The target is a bacterial pyridoxamine 5'-phosphate oxidase N-terminal domain-containing protein.

Target sequence: MTAKLKKEIFAYFKQTQPVYLATNDGNEPRVRPVTLIWFEEKFWIATGSSDAKVKQLFSNDNIEFCLPIKDDKNMGYIRGAGIAEIMEDLVTRTKIADNIEFIKHFWQDPSDPDFVLLHIDLQEIEYLPIGQMLATRMKI

Starting nanobody binder, numbered sequentially along the chain: DVQLVESGGGLVQPGGSLRLSCAASESIFGITAVAWYRQGPGEQRELVAVIFSSGTTNYADSVKGRFTISRDNAKNMVYLLMSNLRPEDTAVYYCNRGLKGPWGQGTQVTVSS

The predicted pose of the binder on its target:
Amino acid sequence: MTAKLKKEIFAYFKQTQPVYLATNDGNEPRVRPVTLIWFEEKFWIATGSSDAKVKQLFSNDNIEFCLPIKDDKNMGYIRGAGIAEIMEDLVTRTKIADNIEFIKHFWQDPSDPDFVLLHIDLQEIEYLPIGQMLATRMKI
Amino acid sequence: DVQLVESGGGLVQPGGSLRLSCAASESIFGITAVAWYRQGPGEQRELVAVIFSSGTTNYADSVKGRFTISRDNAKNMVYLLMSNLRPEDTAVYYCNRGLKGPWGQGTQVTVSS
Repeated sequence: MTAKLKKEIFAYFKQTQPVYLATNDGNEPRVRPVTLIWFEEKFWIATGSSDAKVKQLFSNDNIEFCLPIKDDKNMGYIRGAGIAEIMEDLVTRTKIADNIEFIKHFWQDPSDPDFVLLHIDLQEIEYLPIGQMLATRMKI
Repeated sequence: DVQLVESGGGLVQPGGSLRLSCAASESIFGITAVAWYRQGPGEQRELVAVIFSSGTTNYADSVKGRFTISRDNAKNMVYLLMSNLRPEDTAVYYCNRGLKGPWGQGTQVTVSS
């Protein structure tokens, strides 16, 4: 991926924004909206230990998120595919919880055992620019 | 980092019971989850059960009602109590913190008459 194209794509990521996250449940795809966190040039998802998507990641940690993008008239998307990893490091969990406001609404203490922080090890991006007919798929 | 070592496997008859142990090299307090996986002959490794530090547990459908996962933070141990064992439960059992390596050597469970 060229530096220019990477800069264009990554300009769409906000500190927090809704995306659609796909996971695997045996042979069946599952999808739901999640808050994608872009912080310190890494992607994160905060979730609860009893959430169905967490159970699914223990069987298959391959994921893909879809970020719809648009202007007034046209649409595109960014799809990010990779591996979801549980981040157990308390320093990292604390830093994320201190900087991402919605987290403390759900887990006031970053050491809360119900708080699961996922790091997305992004491996591939598919980019459909707004108003285009063809997407480009790129390795990271 | 924490190392996890499996033990407690063996040969049992159908309908029997066995308890597997997963020993941690240091405190499991900071470990979000420990899971048991198994791999039968010629099969892919599959999730059996997971236990979170919160106490939340999940089980594969094939073992629900027969297997119980538990953790003992004071002893740095996670256990898998297997009851009403079937020949299909024959596998090498592994404990791990998720799907990523490294994997231990595992402990063999063989269910045969």

All structures and binding effects are computed rather than measured, and may be mistaken.

According to the prediction, G30N+F52N makes the binder worse at holding the target. Binder G30 in CDR1 only grazes target E88, whereas F52 in CDR2 lies against target S49, V54 and F58. The mutant has no reliable modelled position. Losing the aromatic ring from a largely nonpolar patch is a plausible cause, but the swaps are not separated.

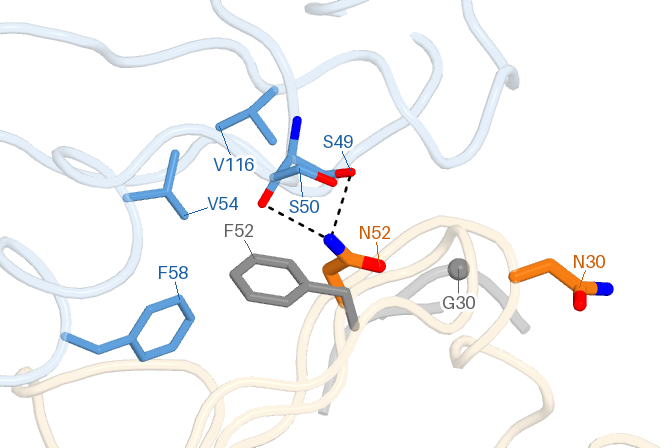
Binder swaps F52N+G30N near target S49, V54 and F58, with old side chains in gray, new ones in orange and target residues in blue. In every panel, a dashed line is a polar contact in that particular model; some don't hold up in repeat predictions, and the text doesn't count them.

The predicted binding verdict for G30H+S54W is a decline. Binder S54 hydrogen-bonds to target S49 and D114 and rests against P113. Tryptophan may be too bulky for this spot between loops, although the mutant cannot be placed with confidence and G30H could also contribute.

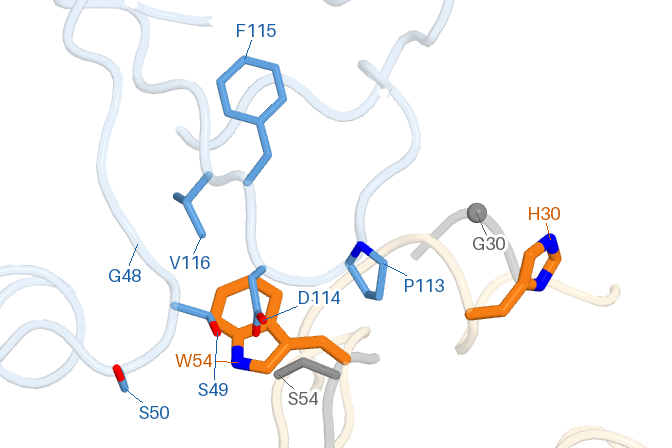
Binder swaps S54W+G30H, laid onto the earlier design's pose, near target S49, P113 and D114.

The F52I+L99N mutant, set against the starting design, is a weaker predicted binder. It removes the F52 ring along with CDR3 residue L99, which spans target F58, S59, N60 and D61. Both swaps reduce nonpolar surface, which may explain the decline, but the new contacts are uncertain.

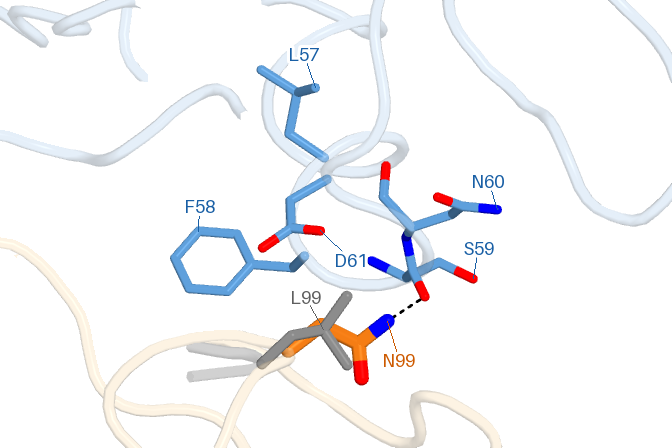
Binder swap L99N beside target F58, S59, N60 and D61.

Following S54G+R97E, the modelled complex shows impaired binding. Glycine lacks the hydrogen-bonding hydroxyl of binder S54, and R97E replaces a salt-bridge partner of target E88 with a like charge. Either could be costly, and no dependable structure emerges to distinguish them.

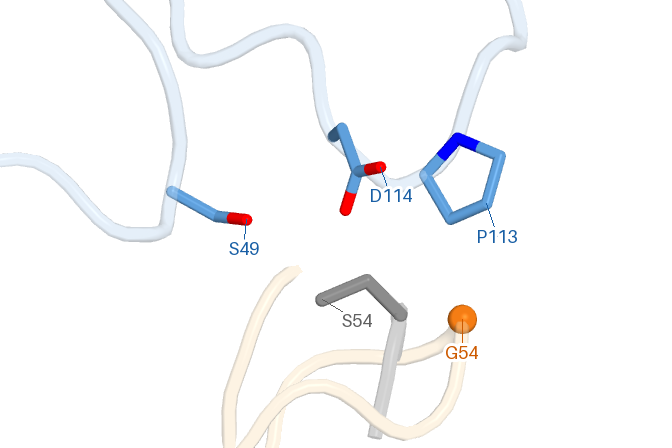
Binder swap S54G beside target S49, P113 and D114.

I31D+S53I is predicted to loosen the binder's hold on the target. Binder I31 only brushes target E88, as binder S53 does target P113, so the old contacts explain little, and the new arrangement is unresolved. Repulsion between the aspartate and target E88 is one possibility.

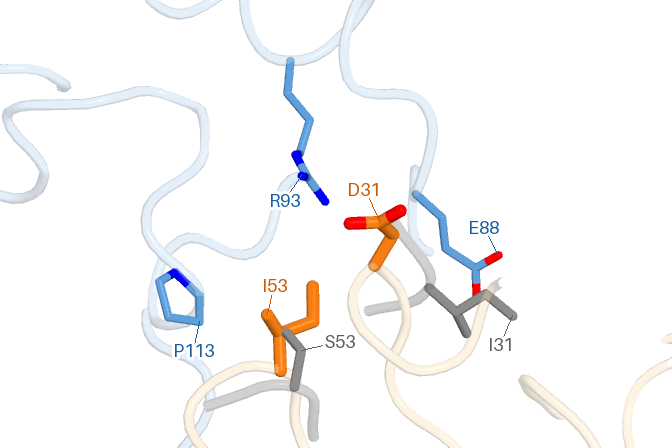
Binder swaps S53I+I31D near target E88, R93 and P113.

For S54N+G98D, the computed verdict is worsened binding. Asparagine changes the reach of the hydrogen-bonding group at binder position 54, while aspartate adds charge where G98 lightly touches target F58. With no trustworthy pose, neither swap can be singled out.

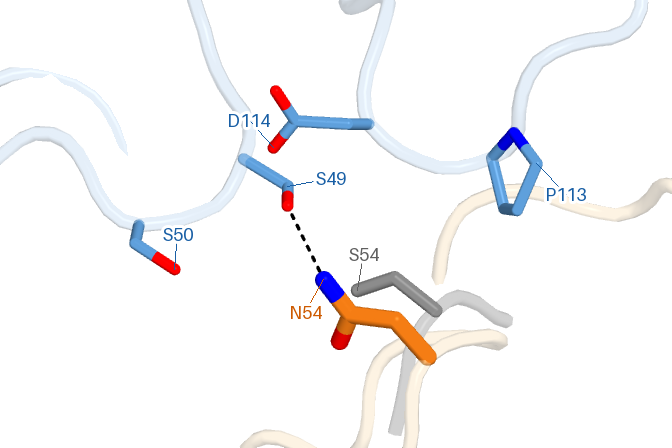
Binder swap S54N near target S49, S50, P113 and D114.

Compared with the starting design, the I31L+K100D mutant is expected to bind more weakly. I31L is a conservative change at a marginal contact, but K100D reverses a charge that pairs with target E85. The reversal seems the likelier cause, though it is not isolated and the mutant's placement is uncertain.

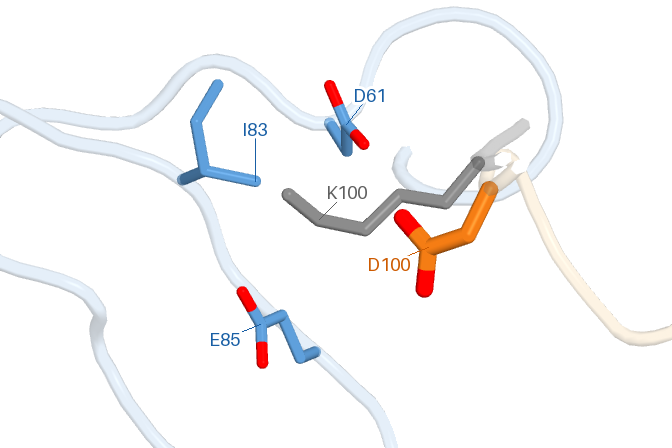
Binder swap K100D, laid onto the earlier design's pose, near target D61, I83 and E85.

Following T56E, the complex shows improved predicted binding, and this mutant replaces the start as the working design. Binder E56 leans on target S50 just as threonine did. Elsewhere, binder S54 loses its packing against target D114, and binder K100 loses its salt bridge to target E85. These contacts do not explain the gain.

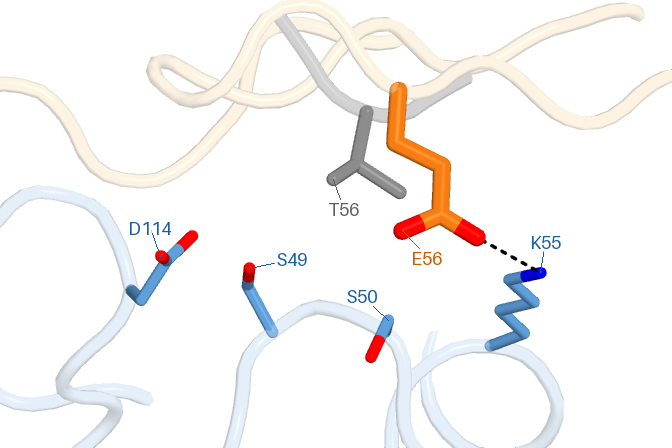
Binder swap T56E near target S49, S50 and K55.

According to the prediction, K100R makes the binder better at holding the target, and it joins the working design. Binder K100 now only skims target D61 and I83, whereas arginine forms a salt bridge with the former and lies against the latter. Its longer reach and flat, charged end probably suit this pairing of acidic and nonpolar neighbours.

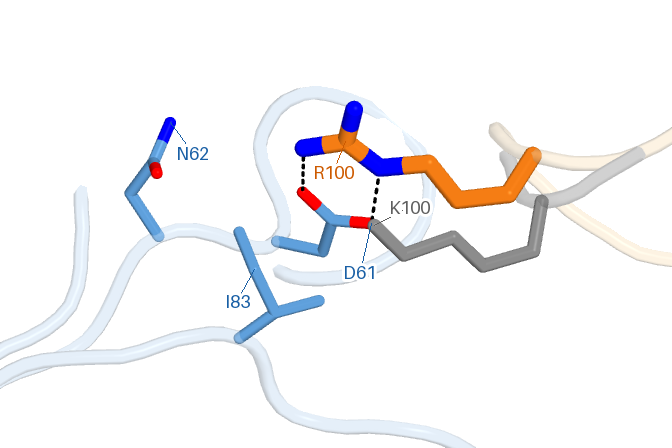
Binder swap K100R beside target D61, N62 and I83.

The predicted verdict for R100W is sharply worsened binding, so the working design keeps arginine. Tryptophan could offer nonpolar surface to target I83 but cannot form the salt bridge to target D61, and the mutant finds no convincing pose. Lost charge, added bulk or both may be responsible.

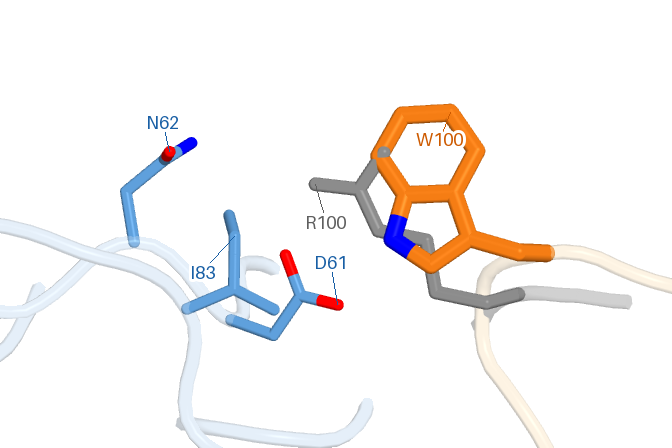
Binder swap R100W, laid onto the earlier design's pose, beside target D61, N62 and I83.

The G98A mutant, set against the working design, is a weaker predicted binder and is dropped. Glycine makes glancing contact with target F58, while alanine has no consistent target contact, and binder S54 loses its hydrogen bond to target S49. Even a methyl group may alter the CDR3 backbone enough to shift how the binder sits.

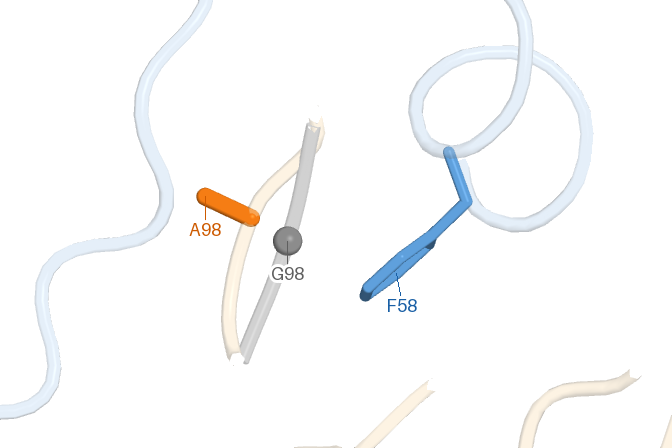
Binder swap G98A near target F58.

After E56V, the modelled complex shows improved binding, and valine enters the working design. Both side chains rest against target S50. Because charged glutamate improves on threonine and nonpolar valine improves on glutamate, neither the contacts nor a simple polarity rule accounts for the order.

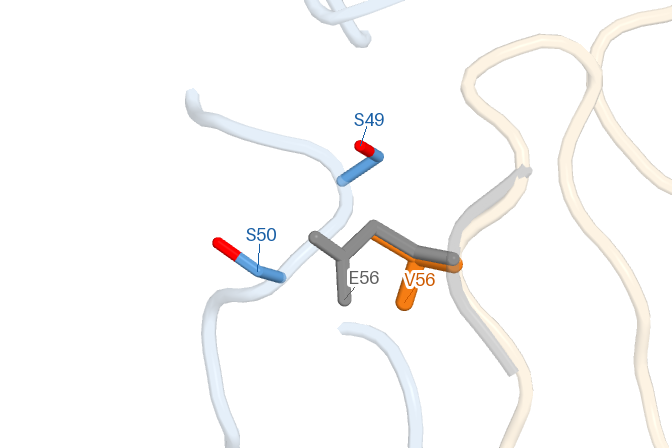
Binder swap E56V beside target S49 and S50.

S54V is predicted to make the binder far worse at holding the target, and it is not kept. Valine preserves the packing against target P113 and D114 but loses serine's hydrogen bond to target S49. A hydrogen bond gained between binder T32 and target E88 does not compensate. This single swap suggests that the polar loops around binder position 54 need a hydrogen-bonding partner.

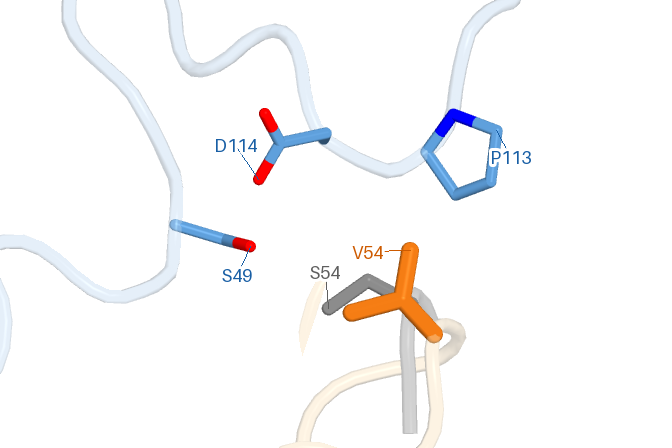
Binder swap S54V beside target S49, P113 and D114.

For T32Q+N58H, the computed verdict is improved binding, and both swaps carry forward. Binder Q32 keeps the backbone hydrogen bond to target E88, gives up contact with I86, and adds hydrogen bonds to target R93 and the backbone of P113 and F115. Binder H58 stays against target K55, adding contact with S50 and a hydrogen bond to the S49 backbone. Elsewhere, binder L47 meets target S59, binder F52 meets target I86, and binder S54 hydrogen-bonds to target D114. The larger polar side chains appear to reach new partners, but neither swap can be credited alone.

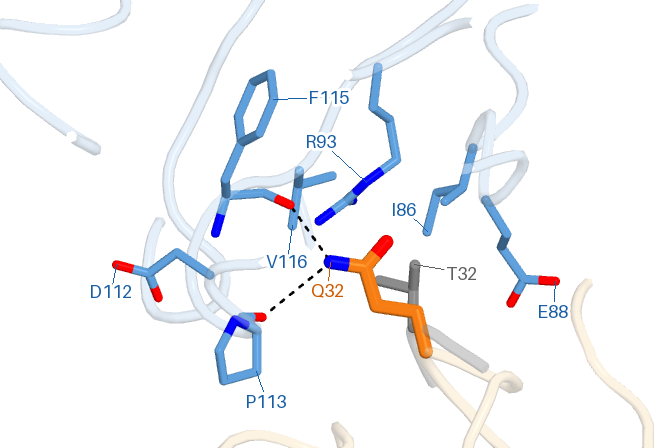
Binder swap T32Q among target I86, E88, R93, P113 and F115.

Set against the working design, the I31H+S54H mutant is a stronger predicted binder, and both swaps are retained. Binder H31, like isoleucine, scarcely reaches target E88. Binder H54 trades serine's hydrogen bond to target D114 for one to S49, while resting against P113 and D114. Packing is lost between binder Q32, F52 and L99 and target E88, I86 and F58, respectively. The result fits a preference for hydrogen bonding at position 54, although I31H may contribute.

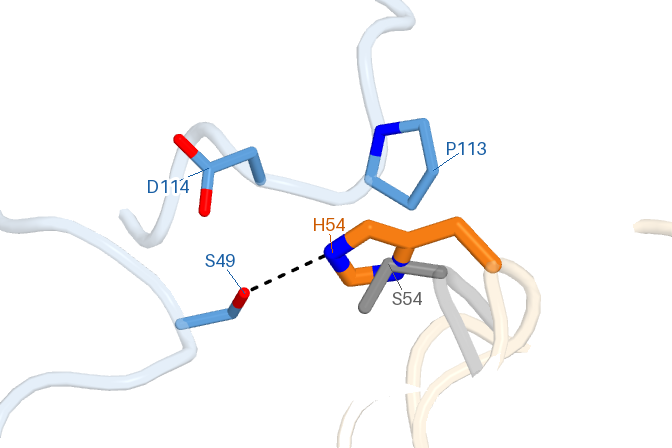
Binder swap S54H beside target S49, P113 and D114.

The best design overall carries I31H+T32Q+S54H+T56V+N58H+K100R. It is predicted to bind far better than the start, and its interface is modelled with confidence.

Final sequence: DVQLVESGGGLVQPGGSLRLSCAASESIFGHQAVAWYRQGPGEQRELVAVIFSHGVTHYADSVKGRFTISRDNAKNMVYLLMSNLRPEDTAVYYCNRGLRGPWGQGTQVTVSS

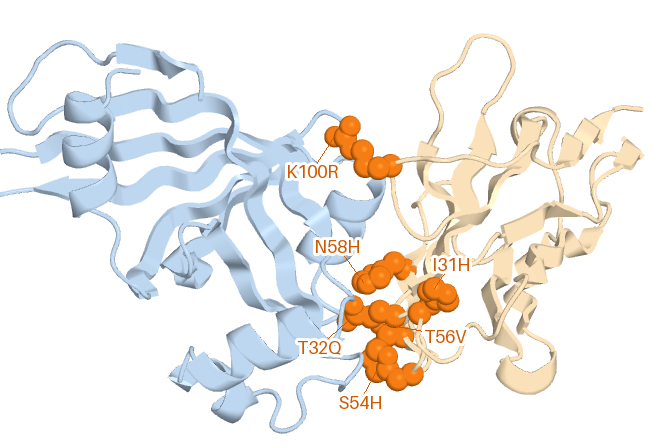
The whole final complex, with the target in pale blue, the binder in pale orange and side chains that differ from the start as orange spheres.

The predictions favor a binder that surrounds target F58 with nonpolar side chains, here A33, A35, L47, V50 and F52, while binder Y37 hydrogen-bonds to its backbone and L99 covers the adjoining target S59 to D61. Around this core, they favor polar side chains with reach: binder Q32 toward target R93 and the P113 and F115 backbone, and binder H54 and H58 toward target S49. Valine is the best residue tried at binder position 56, against target S49 and S50. Complementary charges complete the interface, pairing binder R97 with target E88, binder R100 with target D61, and the binder's own D61 with target K55, although binder K64 puts a like charge near that lysine.

The clearest things to avoid in the binder are valine at 54, tryptophan at 100 and, less severely, alanine in place of G98. Replacing F52 or L99, making positions 31, 97, 98 or 100 acidic, and placing glycine, asparagine or tryptophan at 54 also accompany weaker predicted binding, but that evidence comes only from paired swaps.